A leucine on an exposed helix sat at the center of this site on actin-related protein 2/3 complex subunit 5 from Basidiomycota, and a 72-residue helical minibinder gathered around it.

Target sequence: MSASTAALSGTNFRRIDIDQYDEDRVDPSSLYHPDPRGPAQALAGAQEKDRTVRGLLQRGDVGSALKEVLREGEWPYGEDSVPETKQAKATALATVLSILNSTRSTDIPALVQQLDPSEQVTLMKYLYKAMENLGDTSGNVVLGWHEKLTEVAGIGCIVRVMSDRRRV

Starting binder: MSKFQLLPRLFGEDAHIALAGIIAVAKANGYTSGSGYYEFLNSLSEEELEEIYREAKKEFEKEEEELEKEEQ

Folding the sequences together gives this model.
Amino acid sequence: MSASTAALSGTNFRRIDIDQYDEDRVDPSSLYHPDPRGPAQALAGAQEKDRTVRGLLQRGDVGSALKEVLREGEWPYGEDSVPETKQAKATALATVLSILNSTRSTDIPALVQQLDPSEQVTLMKYLYKAMENLGDTSGNVVLGWHEKLTEVAGIGCIVRVMSDRRRV
Amino acid sequence: MSKFQLLPRLFGEDAHIALAGIIAVAKANGYTSGSGYYEFLNSLSEEELEEIYREAKKEFEKEEEELEKEEQ
């Protein structure tokens, strides 16, 4: 851990972030965009996508699997406290992870380049969700995908992830 | 707990900025794959993670400012 420390030597971090707090608390439910499909429909949809993705992966069609699970408006983003919504989100995350784990690292750049900007943002959301979950996440796989996605999509993707209130 | 799982606890939504910085530093140190990046990440102390995050955040803010100028 050595040669790159020059890039880090700009430790002029003495600037204090004074934008820090607005004491007004936001109601947690207002931080999510509601999912108009409702919890039961979102769960059934996530389960059907998981079955579709398994079929595509058995045929080696990782690209179609990835676009299927990331399709705009079709991934679950409702309120986490609702049990069926929580299950839908867990199902969708597991489906995404199965795709990522089924992919050879040398194929990742081409697959990411086939995604439109909305799909790239959604994939980035799932990569960060994997960091939040303490289960059997393959950290090495997630990091490999993150590196290539960032190279292709640039910081604009990160900015859009941070501004989009739908949460996977 | 791996350092991978620690990032959201340390940085919240900025975990993706921290991760981008960690990968960049890993590449500068000769790592070339996801398993290498994961190994490098787990070798860092929390203090080192925070230092990388601060530098990555500075770079992110500079690039974000440049994007805003281009959109004018």

Every structure and binding effect here was computed from models of the complex, and none was measured. Each step modified the best design so far, called the parent, and substitutions were carried forward only where stated.

## Step 1: F4M, A20K, E61R

Binder Phe4 lay against target Met131, Gly139, Val142 and Leu143, Ala20 grazed target His146, and Glu61 had no steady partner. Together, the substitutions were predicted to be severely damaging, leaving no reliable binding pose. Lysine may have crowded His146, but its effect was not isolated.

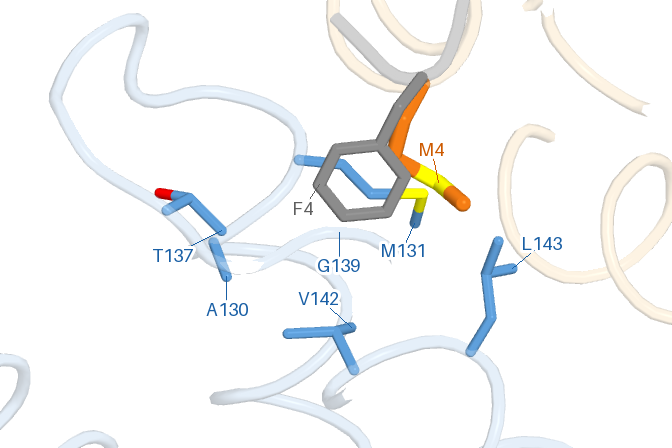
F4M overlaid on the parent's pose near target Met131, Val142 and Leu143, with the old side chain gray, the new one orange and target residues blue. Here and below, any dashes link polar atoms that lie close in one sampled model; the text counts only contacts that most of the models share.

## Step 2: I23G, R54M, E55M

Binder Ile23 covered target Leu143, His146 and Glu147, while Arg54 made no lasting contact and Glu55 brushed target Leu8. The prediction was strongly damaging, with no dependable pose. Glycine, which removes packing surface and weakens helices, was the likeliest culprit.

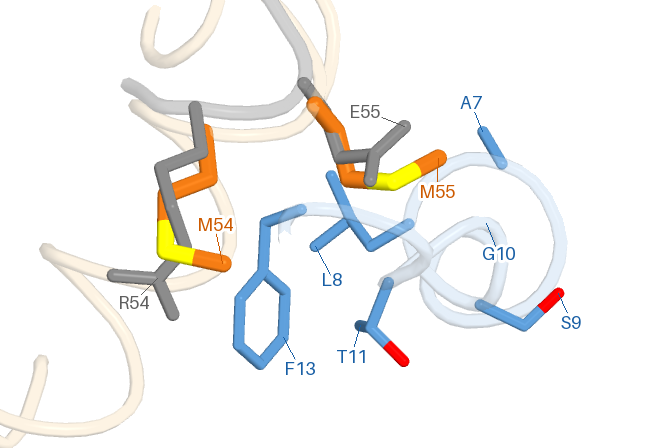
E55M and R54M on the parent's pose, near target Leu8 and Phe13.

## Step 3: L19I, K58A, E64D

Binder Leu19 nestled among target Met131, Leu143 and His146. Lys58 had no regular partner, and Glu64 skimmed target Ile155 and Val159. This set was predicted to be very damaging, and the binder's placement became uncertain. Isoleucine branches close to the backbone and may have fitted poorly, though the other substitutions could have contributed.

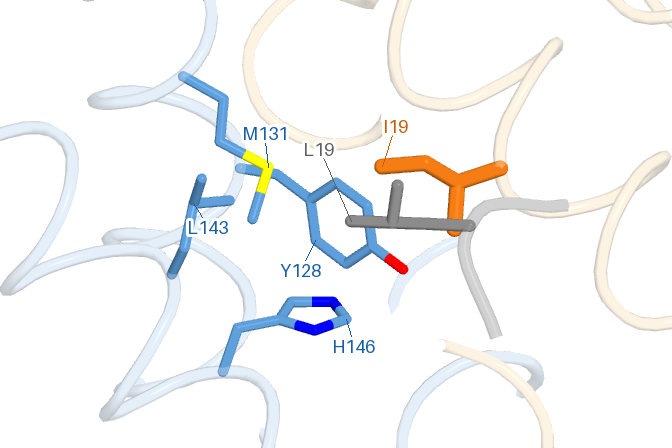
L19I among target Tyr128, Met131, Leu143 and His146.

## Step 4: E13D

From a binder loop, Glu13 formed a salt bridge with target Arg167. Shortening it was predicted to be damaging. Asp13 kept the charge but held no steady contact, probably for lack of reach.

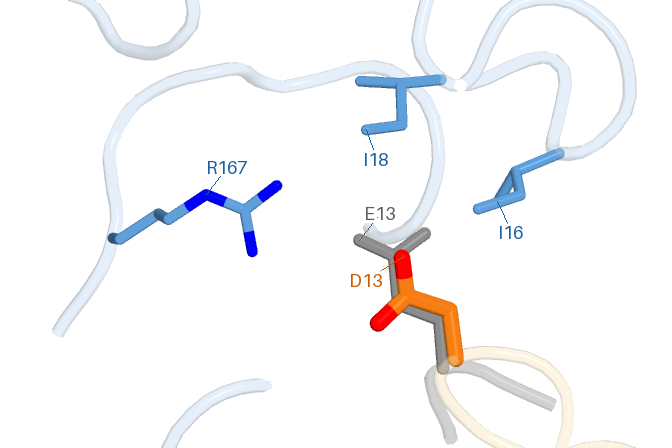
E13D with target Ile16, Ile18 and Arg167.

## Step 5: G34V

Gly34, in the binder's third helix, lightly touched target Asn140, Leu143 and Gly144. Valine was predicted to be highly damaging. No convincing complex emerged, suggesting too little room for a branched side chain where the helices met.

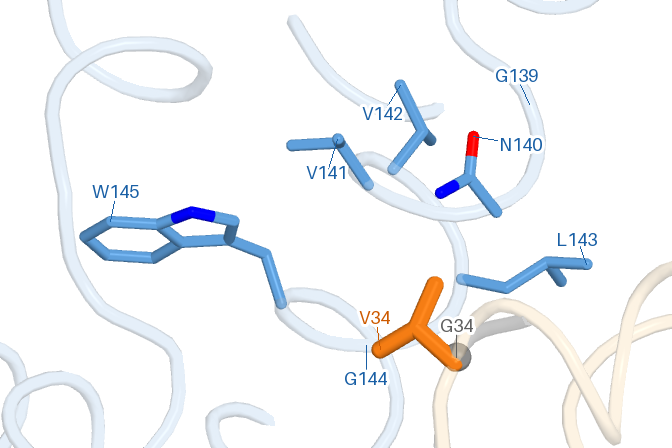
G34V on the parent's pose, facing target Asn140, Leu143 and Gly144.

## Step 6: Y37W

On the same binder helix, Tyr37 rested against target Leu143 and Glu147. Modelling rated tryptophan severely damaging and gave no trustworthy pose. The larger ring, which also lacks tyrosine's hydroxyl, may have matched this spot poorly.

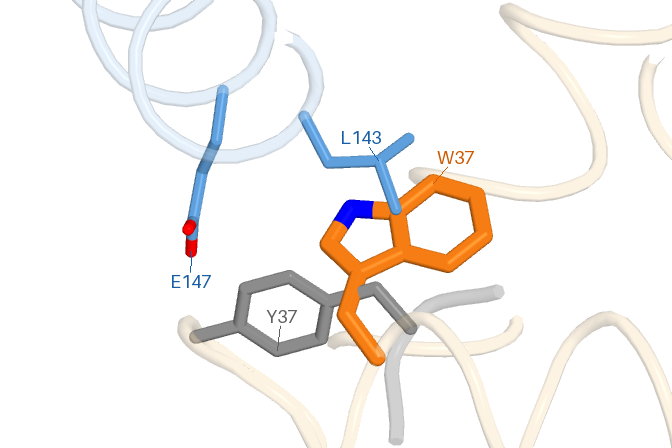
Y37W beside target Leu143 and Glu147.

## Step 7: I23L, L44M, E55I

Binder Ile23 contacted target Leu143, His146 and Glu147, loop residue Leu44 had no stable partner, and Glu55 just reached target Leu8. The trio was predicted to be heavily damaging, with docking left unresolved. Position 23 may need isoleucine's particular shape, although it was never changed alone.

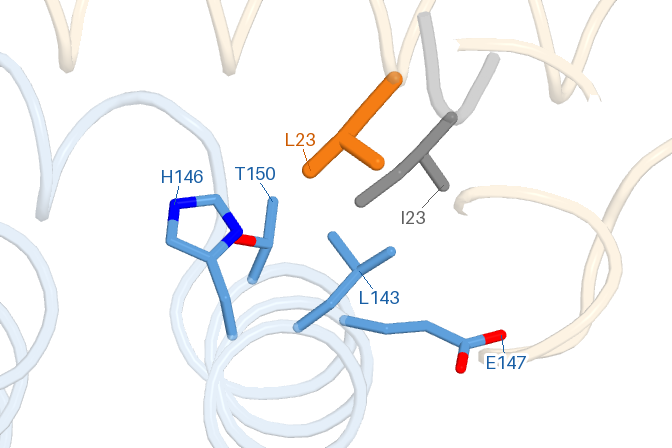
I23L with target Leu143, His146, Glu147 and Thr150.

## Step 8: Y37F

This substitution removed only the hydroxyl from binder Tyr37, next to target Leu143 and Glu147. It was predicted to be profoundly damaging. Losing a reliable pose despite keeping the ring pointed to a polar role for the hydroxyl, plausibly toward Glu147.

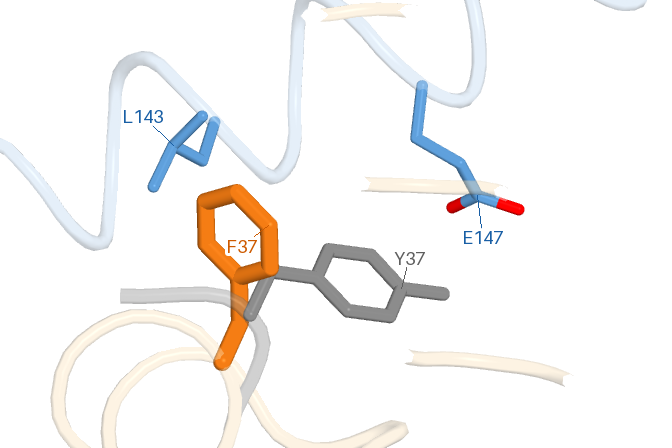
Y37F on the parent's pose, beside target Leu143 and Glu147.

## Step 9: S2N

Ser2, in the binder's N-terminal loop, had no consistent contact with the target. Asparagine was predicted to be advantageous, and S2N joined the parent. Asn2 found no steady partner either, but binder Ser35 now leaned on target Asn140. The contacts did not explain how one change led to the other.

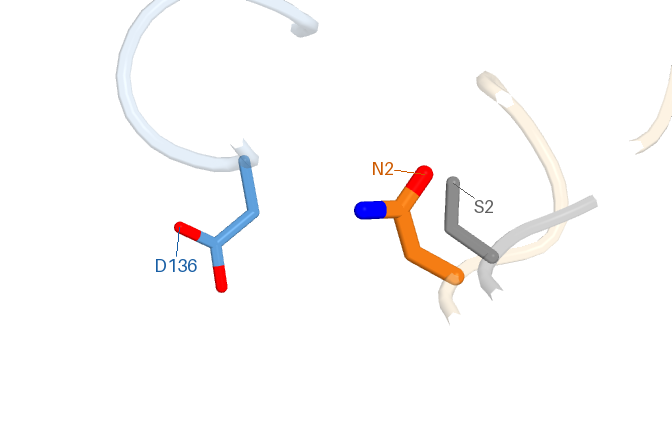
S2N near target Asp136.

## Step 10: Y37H

In the new parent, binder Tyr37 lay against target Leu143 and Glu147 and hydrogen-bonded to the latter. Histidine came out as strongly damaging in the prediction, without a credible pose. It can donate a hydrogen bond, but probably could not reach as far as tyrosine.

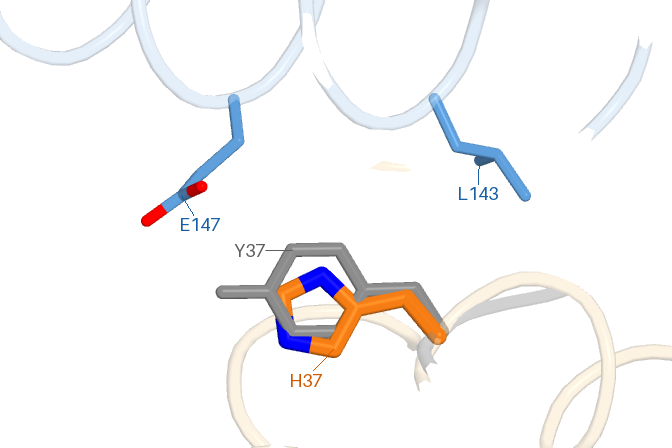
Y37H on the parent's pose, with target Leu143 and Glu147.

## Step 11: F60Y

Phe60, in the binder's fourth helix, sat on target Ile155, Ile158 and Val159. Adding a hydroxyl was predicted to be very damaging. The binder had no secure placement, perhaps because this greasy patch offered the polar group neither room nor a partner.

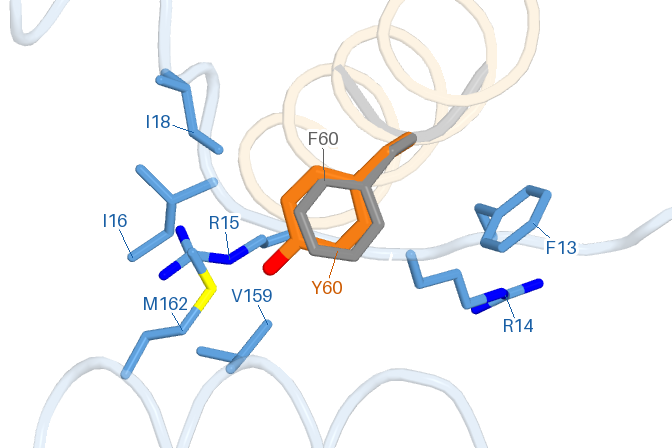
F60Y on the parent's pose, with target residues including Ile16, Val159 and Met162.

## Step 12: E13D, V25L, Y37T

Binder Glu13 now only grazed target Tyr128 and Met162, Val25 lacked a steady contact, and Tyr37 engaged target Leu143 and Glu147. The computed effect was severely damaging, and no clear pose remained. Losing tyrosine probably sufficed, given the earlier substitutions there, though E13D had also been unfavorable alone.

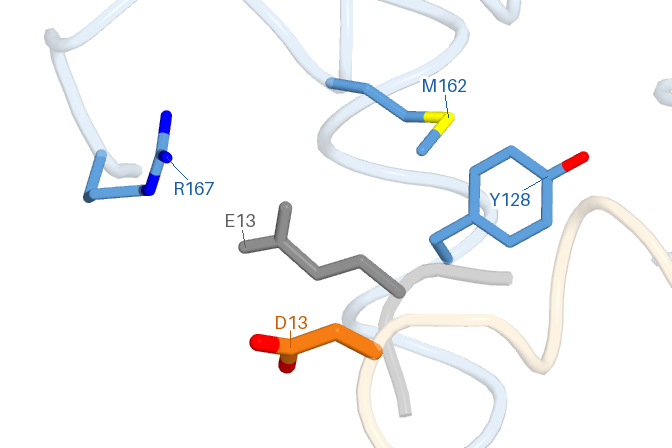
E13D near target Tyr128, Met162 and Arg167.

## Step 13: L19F, Y38D, E63L

Binder Leu19 met target Met131, Leu143 and His146, Tyr38 covered target Gly139, Asn140 and Leu143, and Glu63 touched target Ile155. Changing them together was predicted to be highly damaging and left the pose uncertain. A bulky ring at position 19 or a charge beside Leu143 could each have been responsible.

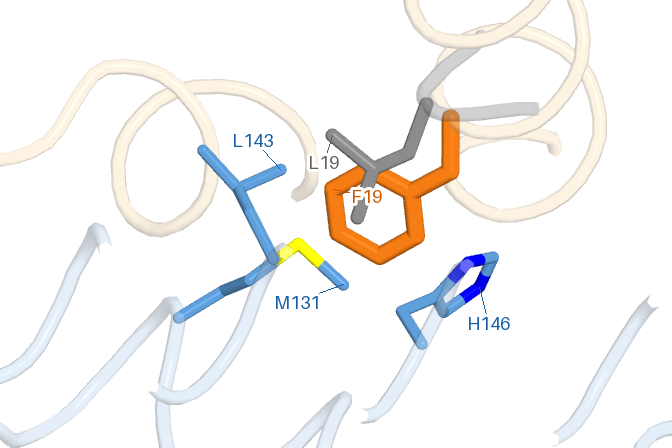
L19F on the parent's pose, among target Met131, Leu143 and His146.

## Step 14: E48L

Glu48, in the binder's fourth helix, made no persistent target contact. Leucine was predicted to be greatly damaging, with no dependable complex. The contacts offered no explanation.

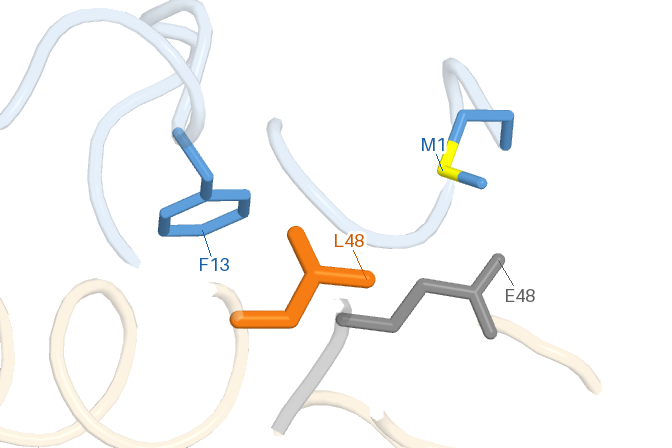
E48L with target Met1 and Phe13.

## Step 15: Y38L

Binder Tyr38 stretched over target Gly139, Asn140 and Leu143. Its replacement was predicted to be advantageous, so Y38L was carried forward with S2N. Leu38 kept the Asn140 and Leu143 contacts, the pose shifted, and binder His16 gained a hydrogen bond to the backbone of target Met124. A smaller hydrophobic side chain may have let the binder settle more comfortably.

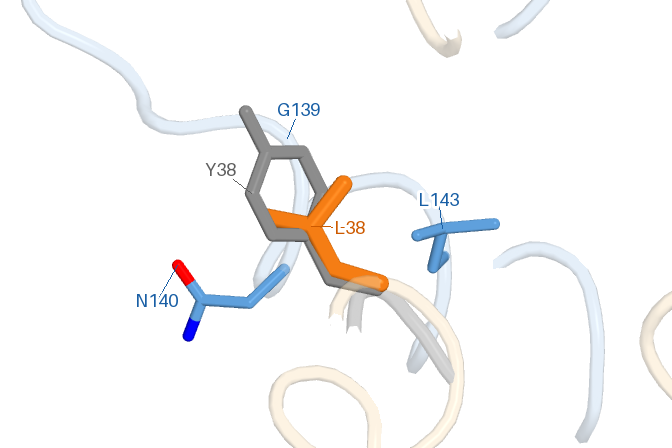
Y38L near target Gly139, Asn140 and Leu143, with the old binder laid onto the new pose.

## Step 16: F60I

Binder Phe60 now spanned target Ile155, Ile158, Val159 and Met162. Isoleucine was predicted to be damaging. The pose moved and Ile60 lost Met162, while binder Ile23 gained packing against target His146 and Lys27 formed a salt bridge with target Glu151. Those gains apparently could not replace the ring's broad surface.

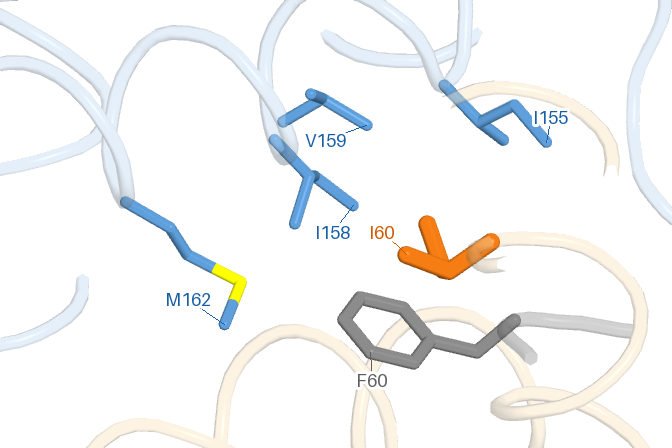
F60I against target Ile155, Ile158, Val159 and Met162.

## Step 17: F60M

Methionine next replaced binder Phe60 on the same hydrophobic patch, and the predicted effect was again damaging. In a shifted pose, Met60 retained only target Ile155. Binder Pro8 gained target Tyr128, Lys27 traded packing on target Glu147 for a salt bridge with Glu151, and binder Leu67 lost target Val159. A flexible chain seemingly filled the patch less well than a rigid ring.

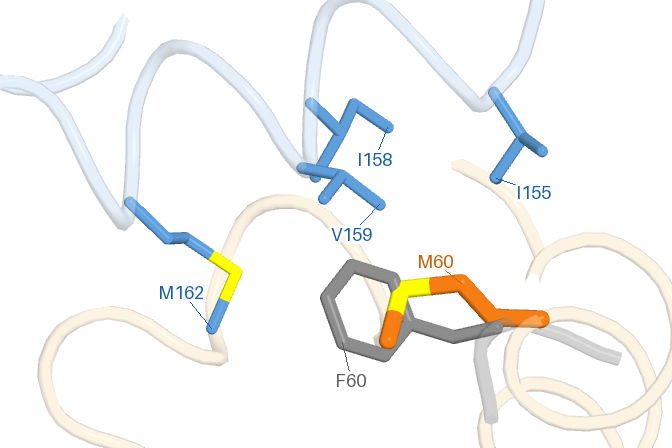
F60M with target Ile155, Ile158, Val159 and Met162.

## Step 18: F4L, H16N, L19M

Binder Phe4 touched target Met131, Leu134, Gly139, Val142 and Leu143. His16 lay against target Met124, Leu127, Tyr128 and Ile158, hydrogen-bonding to His146 and the Met124 backbone. Leu19 contacted target Met131, Leu143 and His146. The combination was predicted to be advantageous and was kept.

Leu4 and Met19 preserved their predecessors' partners, while Asn16 kept the His146 bond but gave up Leu127 and the backbone bond. As the pose shifted, binder Phe60 lost target Met162 and binder Leu67 lost target Val159. Better fit around Met131 was a plausible reason, but no single substitution could be credited.

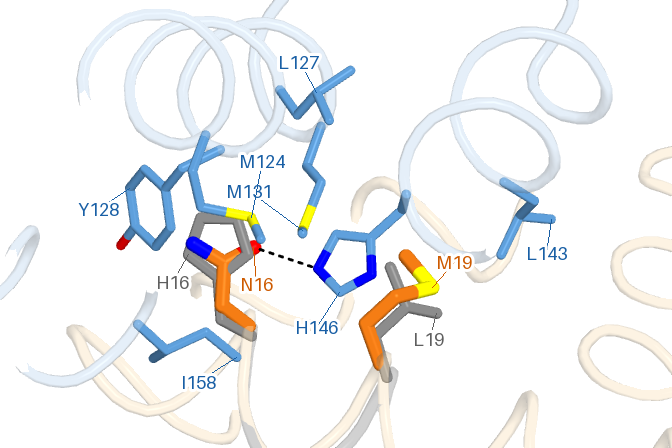
H16N and L19M among target Met124, Tyr128, Met131, Leu143 and His146.

## What the target wanted

The best design carried S2N, F4L, H16N, L19M and Y38L. It was predicted to be far better than the start, with a confidently modelled interface.

Final binder: MNKLQLLPRLFGEDANIAMAGIIAVAKANGYTSGSGYLEFLNSLSEEELEEIYREAKKEFEKEEEELEKEEQ

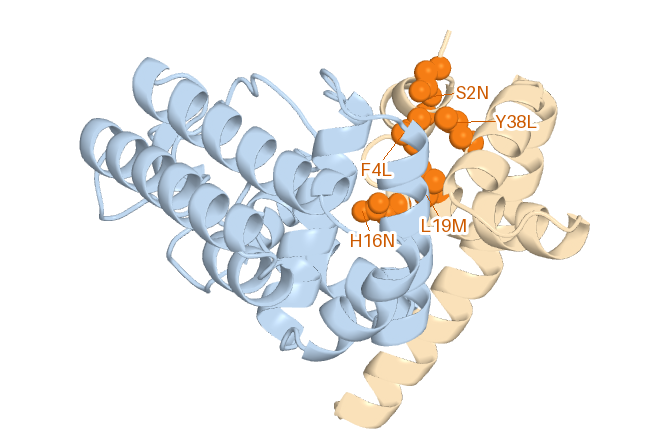
The final complex, with the target pale blue, the binder pale orange and side chains that differ from the start as orange spheres.

The predictions favored nonaromatic hydrophobic side chains at binder positions 4, 19, 23 and 38, surrounding target Leu143 and extending toward Met131. They also favored binder Tyr37, whose hydroxyl could reach target Glu147, and Phe60 on the target's Ile155, Ile158 and Val159 patch. At binder position 16, either histidine or asparagine supplied a hydrogen bond to target His146.

The clearest things to avoid were replacing binder Tyr37 or Phe60, even with close relatives, putting valine at Gly34, shortening Glu13 and, for unexplained reasons, putting leucine at Glu48. Warnings against changing Ile23, or placing isoleucine or phenylalanine at position 19, were less certain because they came only from combined substitutions.